Client: The target is Prophage PssSM-02, from Pseudomonas: MSKPTDTSEFLNELNGGAFASQIGHALSEVAAGVVDHGKAGKVVITLDFSQIGESSQVKIKHKLEYKVPTKRGTRSENTTLDTPMHVGSGGNITLFAEKHDQLFTRDDAPIPRRD

The starting minibinder is: MRKIELEVPEGIDAREVFEEAAEEFRRLVRREYLDVSPDSPGKNLANAQYVDEDGRPLISLFFFFRIVGIVLFRSERSDEIYDELVEFLRERLR

Co-folded model of the target and the binder:
Amino acid sequence: MSKPTDTSEFLNELNGGAFASQIGHALSEVAAGVVDHGKAGKVVITLDFSQIGESSQVKIKHKLEYKVPTKRGTRSENTTLDTPMHVGSGGNITLFAEKHDQLFTRDDAPIPRRD
Amino acid sequence: MRKIELEVPEGIDAREVFEEAAEEFRRLVRREYLDVSPDSPGKNLANAQYVDEDGRPLISLFFFFRIVGIVLFRSERSDEIYDELVEFLRERLR
């Protein structure tokens, strides 16, 4: 059985790491608001996968939503973005195709070596 | 991939800095891009992206709380747009 995707690496590839940073700040905002106001809060992360054409690539729509309690009630925010990624052996997910240096996938050689 | 994150000093409206950068971004790219405006109150998170014809990101401008940043993924001309956006942000935050 192949290794599962490394969660940390994966999250850091979404939006160049900005998604992971946004999650971290949202977590802290919600946690602080819950403590400060004695009310519940929530963070929701949604990842929707769809194939790009008939390729070995997926488009991952990643959404971050949070509700943070405040003195007046709650504040809610969300954002979403799409990131296309490559799916390799065993379902490993990467931002760039693997073997870039020695790649001869479909025809990636720049081509041709016609000379 | 290149990335920069800049902290917006107290006294400056961080969301406004993002919106100004997003407007400059639109001028620089002159093409439609994904401008994912937050659809929630509060407005502490936002992203804007310039993508190629296949939907792959070339440059992302992002914002969360007091951080504004830019990611350059890959593209034949995106380095110039990235460099101009970085300069815009540095000037705005002087």

Consultant: All structures and binding effects here are predictions, and none of these binders has been made or tested.

Client: What does F63D do? The binder's F63 sits on a strand and hydrogen bonds through its backbone to target Q22.

Consultant: It is predicted to weaken binding sharply, and the mutant has no reliable placement on the target. Aspartate is a poor strand former, so it may unsettle the backbone that makes this bond. F63 stays.

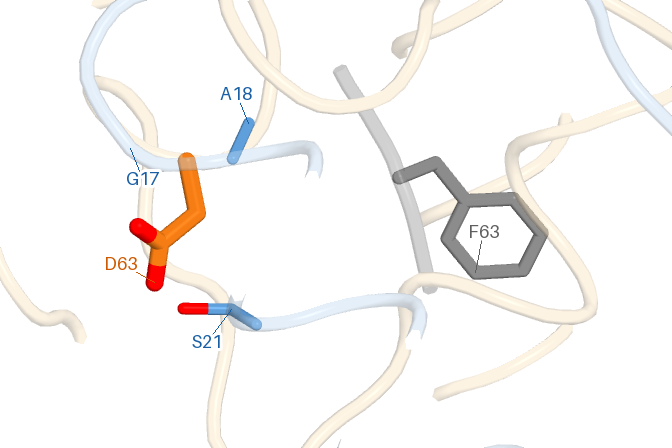
F63D, overlaid on the earlier pose near target G17, A18 and S21, with the old side chain gray, the new one orange and target residues blue. The close-ups each come from a single predicted structure, whose polar contacts are dashed; the text follows the consensus of the predictions, so the two can differ.

Client: And Q49L? Binder Q49, on a neighboring strand, hydrogen bonds to target N15 and rests against L81.

Consultant: A large predicted loss, again without a trustworthy pose. Leucine could suit the greasy L81, but its side chain cannot hydrogen bond to N15, which probably matters more. The edit is dropped.

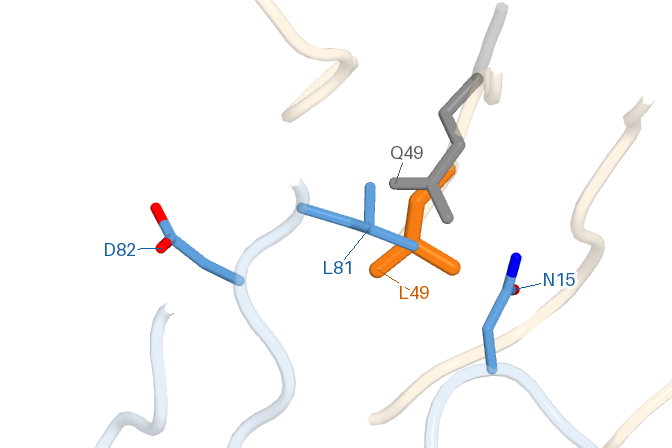
Q49L beside target N15, L81 and D82.

Client: What about F65H/R74K? Both are in binder loops, F65 against target H25, E29 and Y66, and R74 against target F96.

Consultant: This mutant comes out ahead in the prediction and becomes the working design. H65 keeps only H25, and K74 just grazes F96. Binder L45 picks up target N78, while binder N44 loses some contact with target E77. These contacts don't explain the gain, and neither edit can be credited alone.

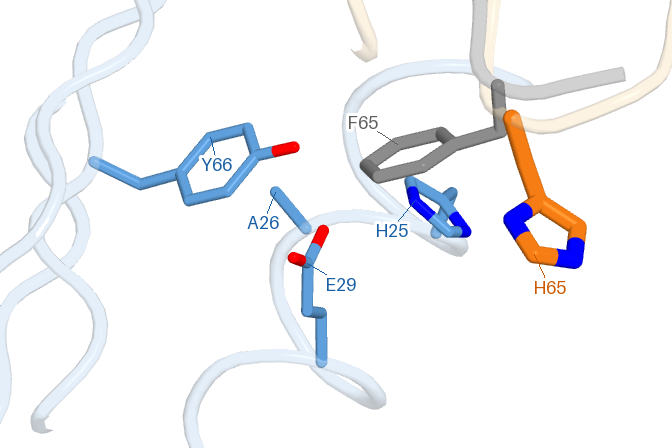
F65H with target H25, A26, E29 and Y66.

Client: How does L45F/F73Y fare? Binder L45 lies on a strand among target Q22, L64, Y66 and E77 through T79, and loop residue F73 covers target N15 and G16.

Consultant: It scores far below the working design and is set aside. The binder shifts: F45 reaches only target Q22, Y66 and T79, and Y73 moves to target T83, P84 and L95. Binder N47 and Q49 lose their bonds to target N15. A ring may be too bulky at 45, though either edit could be responsible.

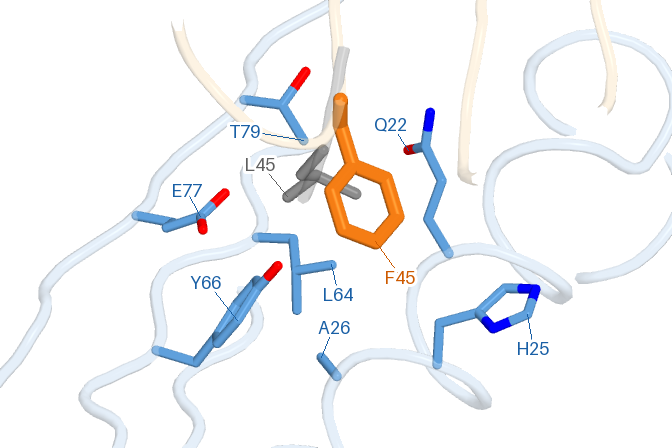
L45F among target Q22, L64, Y66, E77 and T79.

Client: And D35Q? That binder strand residue has no lasting contact with the target.

Consultant: It is predicted to boost binding, so Q35 joins the working design. Glutamine makes no lasting contact here either, but binder S37 gains a hydrogen bond to target T79, and binder S40 bonds to target E77 and N78. Removing a negative charge near target D82 may let this edge settle closer.

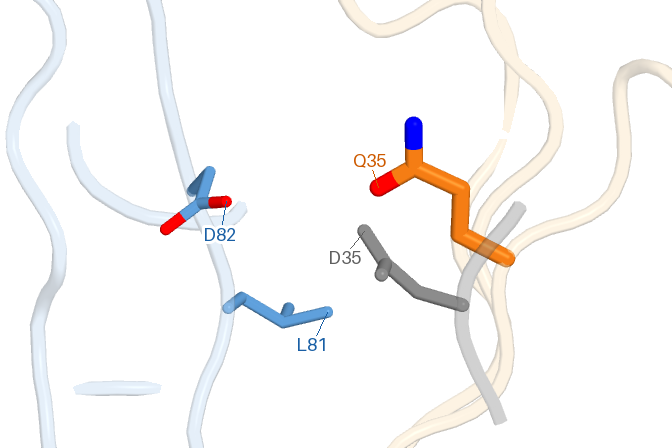
D35Q near target L81 and D82.

Client: What happens with F64H/F73Y? Binder F64 lies on a strand against the target helix at S21, Q22 and H25, and F73 now touches target N15, G16 and L95.

Consultant: The pair comes out behind in the prediction, so both phenylalanines stay. Each new ring keeps the old contacts and adds hydrogen bonds, H64 to target S21 and H25, Y73 to the backbone of target G16. However, binder A46 loses its backbone bond to target Q22. Polar groups give up water on burial, and the new bonds may not repay that cost.

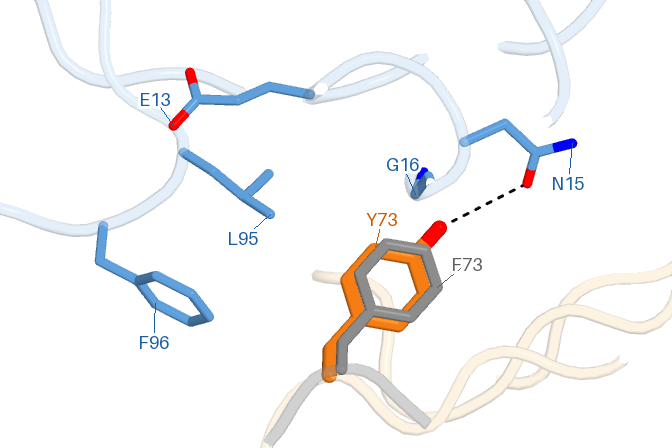
F73Y near target N15, G16, L95 and F96.

Client: What of F62V/F63L/H65F? Binder F62 touches target A18 from its strand, F63 has its backbone bond to target Q22, and H65 touches target H25.

Consultant: A predicted loss, and the working design stands. V62 and L63 keep those contacts, and F65 spreads over target H25, A26, E29 and Y66. Meanwhile, binder P41 and G42 let go of target S76. The smaller strand residues may support the fold less well, but the three effects can't be separated.

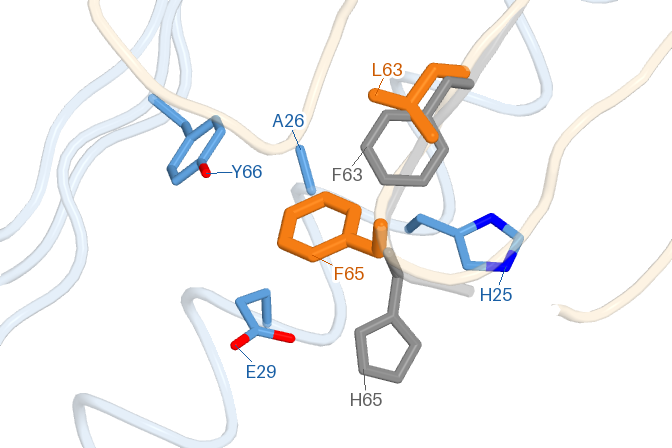
H65F and F63L, with target H25, A26, E29 and Y66.

Client: And N44K? This binder loop residue touches target E77 and bonds to it through the backbone.

Consultant: The prediction is essentially level, so N44 stays. K44 keeps the backbone bond and leans on target R75. The pose shifts, with binder S37 and K43 gaining hydrogen bonds as S40 loses its own. Those trades may cancel out.

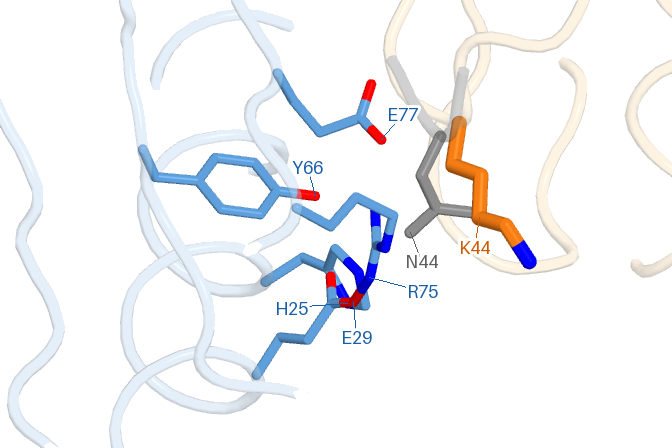
N44K near target Y66, R75 and E77.

Client: How about S40Y/D54S/S60A? In binder loops, S40 hydrogen bonds to target E77 and N78, and D54 brushes target P84. Strand residue S60 bonds to target N15.

Consultant: Together they are predicted to strengthen binding, and all three enter the working design. Y40 has no stable contact, S54 still brushes P84, and A60 only skims N15. Elsewhere, binder S37 adds bonds to target T79 and T80, and binder L45 regains target Y66, while binder P41 and G42 disengage. Firmer pairing with the target strand may outweigh the lost bonds, though no single edit can take the credit.

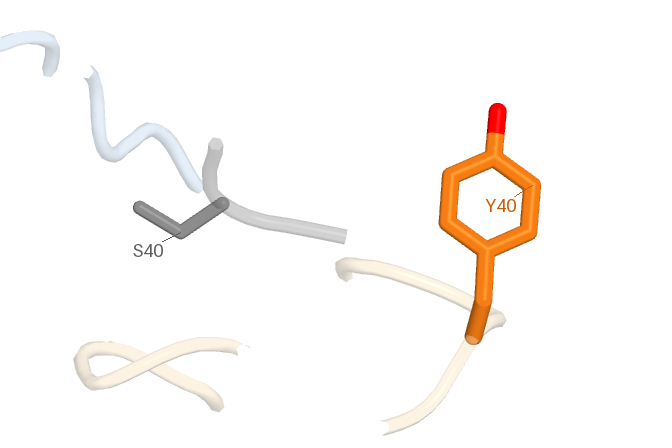
S40Y, with the old binder overlaid on the new pose and no target residue near enough to draw.

Client: What does F73L do? The binder's ring there still covers target N15, G16 and L95.

Consultant: It is predicted to diminish binding greatly, so it isn't kept. L73 trades target N15 for F96, and the binder shifts, losing the bond from its K3 to target G16 and the backbone bond from its S37 to target T79. A flat ring probably fits over this glycine-containing loop better than a branched chain does.

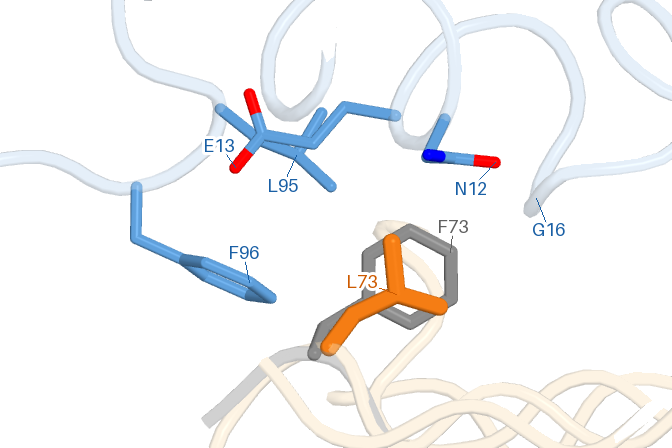
F73L near target G16, L95 and F96, with the old binder overlaid on the new pose.

Client: And L45M/K74N? Binder L45 has all its earlier target neighbors plus a backbone bond to target E77, and K74 touches target F96.

Consultant: The mutant falls far behind in the prediction and is discarded. M45 keeps target Q22, L64, Y66 and T79 but loses E77 and N78, and N74 leaves F96. Binder A46 also loses its bond to target Q22. Flexible methionine may seat the strand less firmly, or asparagine may be too short to reach.

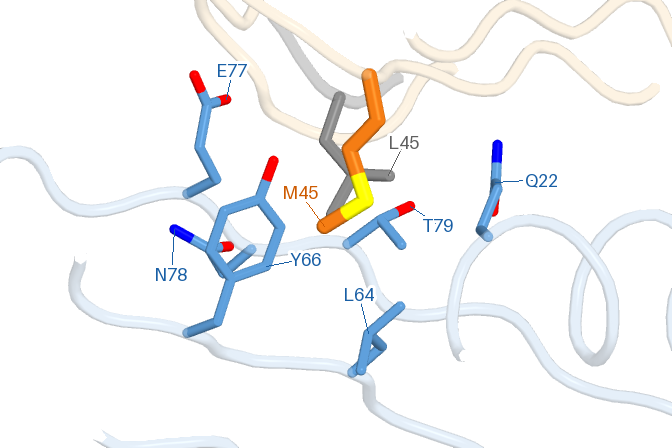
L45M among target Q22, L64, Y66, E77, N78 and T79.

Client: What about K3V/L45F/A46L? Binder strand residue K3 hydrogen bonds to the backbone of target G16, L45 sits between the target's helix and strands, and A46 makes its backbone bond to target Q22.

Consultant: A steep predicted loss, with no dependable pose, so none is kept. Valine cannot make lysine's bond, and two larger neighbors may crowd the central strand. Any of these could contribute.

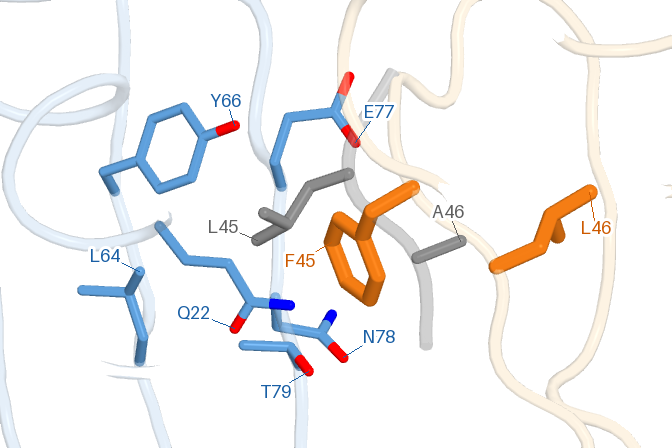
L45F and A46L near target Q22, L64, Y66 and E77 through T79.

Client: And S37D? Binder strand residue S37 touches target T79 and T80 and hydrogen bonds to both.

Consultant: That scores far below the working design, which keeps S37. D37 still touches and bonds to T79, but the backbone bond and the hold on T80 disappear. The pose shifts, and binder L45 loses target L64 and N78. A larger, charged group probably fits poorly where the strands meet.

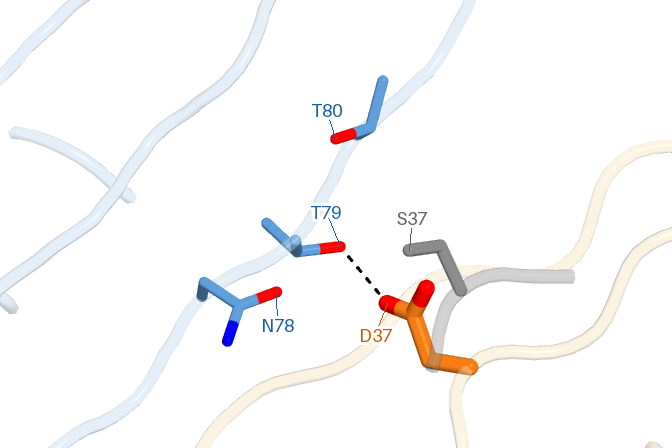
S37D beside target N78, T79 and T80.

Client: How does A46V do? The only target contact of binder A46 is that backbone bond to Q22.

Consultant: It is predicted to weaken binding markedly and is dropped. V46 loses the bond, the binder moves, and its S37 loses bonds to target T79 and T80. The extra bulk may disturb the binder's own packing and displace the strand.

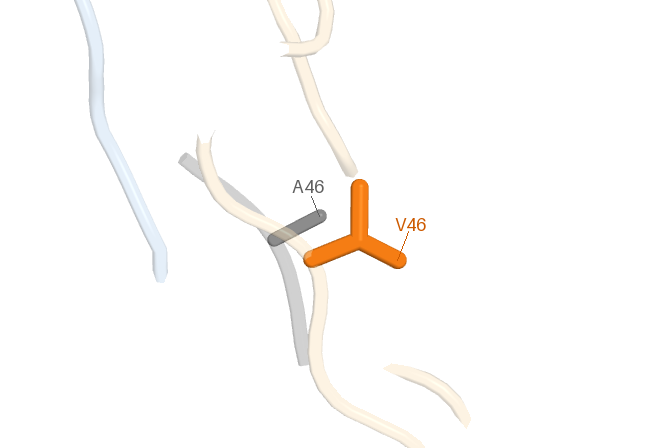
A46V, with no target residue near enough to draw.

Client: What about Q35E/H65G? In the working design, binder Q35 now rests on target L81, and H65 on target H25.

Consultant: They come out far behind in the prediction, and neither is adopted. E35 leaves L81, G65 hardly reaches H25, and the shifted binder loses the hold of its S37 on target T79. Glutamate may be repelled by target D82, while glycine removes a ring and could loosen the loop.

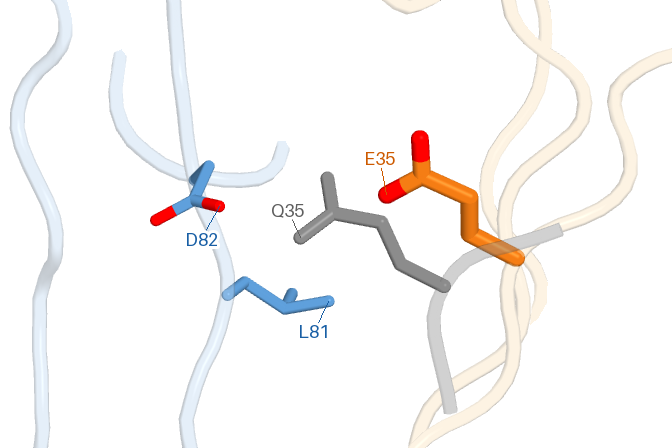
Q35E near target L81 and D82.

Client: And K3T/S37D/L45P? Binder K3 bonds to target G16, S37 to target T79 and T80, and L45 to target E77 through its backbone.

Consultant: The predicted loss is large, and no convincing pose emerges. The aspartate edit already fares badly alone, threonine probably can't reach G16, and proline lacks the backbone NH used in strand pairing. The working design is unchanged.

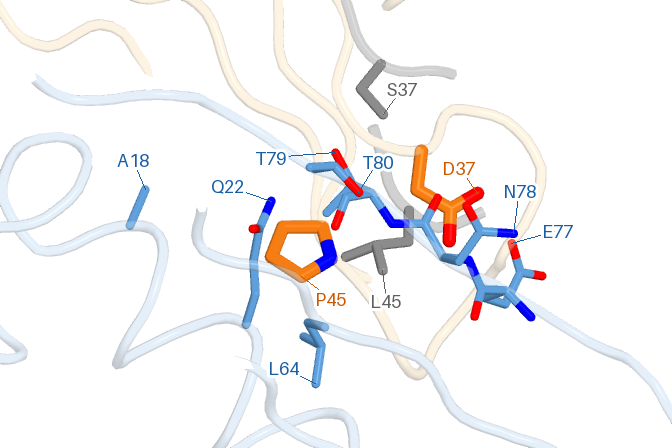
L45P and S37D, overlaid on the earlier pose near target Q22, L64 and E77 through T80.

Client: What does A46L do on its own, at the binder residue whose backbone bonds to target Q22?

Consultant: It is predicted to diminish binding severely, so alanine remains. L46 makes only glancing contact with Q22, and binder S37 no longer nestles against target T79. As with valine, the position seems to have little room for a larger side chain.

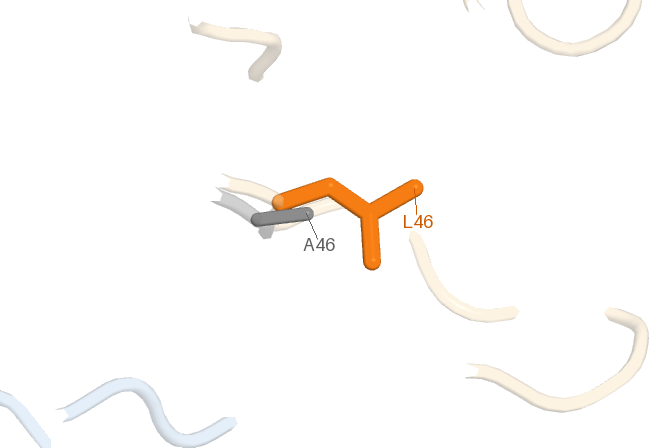
A46L, with no target residue near enough to draw.

Client: And Q35D, where the binder's glutamine rests on target L81?

Consultant: This scores far below the working design and is not kept. D35 loses L81, and binder S37 loses hydrogen bonds to target T79 and T80. That fits the earlier results at 35: a negative charge near target D82 probably pushes this strand away.

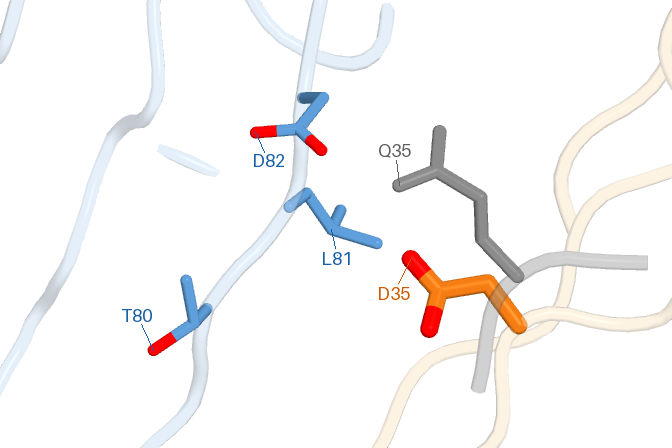
Q35D near target T80, L81 and D82.

Client: Which design is best overall, and what does this target want?

Consultant: The best carries D35Q/S40Y/D54S/S60A/F65H/R74K. It comes out far ahead of the start in the prediction, with a confidently modelled interface: MRKIELEVPEGIDAREVFEEAAEEFRRLVRREYLQVSPDYPGKNLANAQYVDESGRPLIALFFFHRIVGIVLFKSERSDEIYDELVEFLRERLR

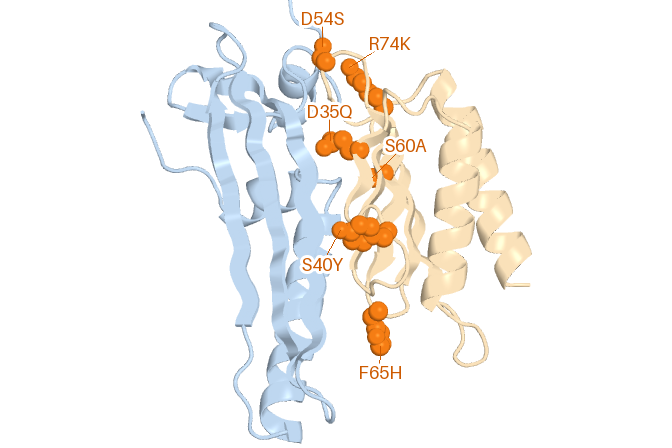
The whole final complex, with the target pale blue, the binder pale orange and the changed side chains as orange spheres.

Consultant: The predictions favor a binder that lies snugly along the target strand from E77 to L81. On the binder, that means neutral glutamine at 35, a small serine at 37, leucine at 45 and a small alanine at 46, whose backbone reaches target Q22. Binder N47 and Q49 supply amides that bond to target N15, although only Q49 is probed by an edit.

They also favor phenylalanines at binder 62 through 64, by the target helix, and at 73, over target N15 and G16. The evidence is most direct for 63 and 73. Binder K3 and R56 add modelled hydrogen bonds to target G16 and to Q57 and H86, with their individual worth unresolved, while binder 44 tolerates lysine.

The changes to avoid, by these predictions, are acidic residues at binder 35, 37 or 63, extra bulk at 46, leucine at 49 or 73, and probably any replacement of L45. New contacts at an edited residue are no guarantee of a predicted gain, because the rest of the interface has to stay seated.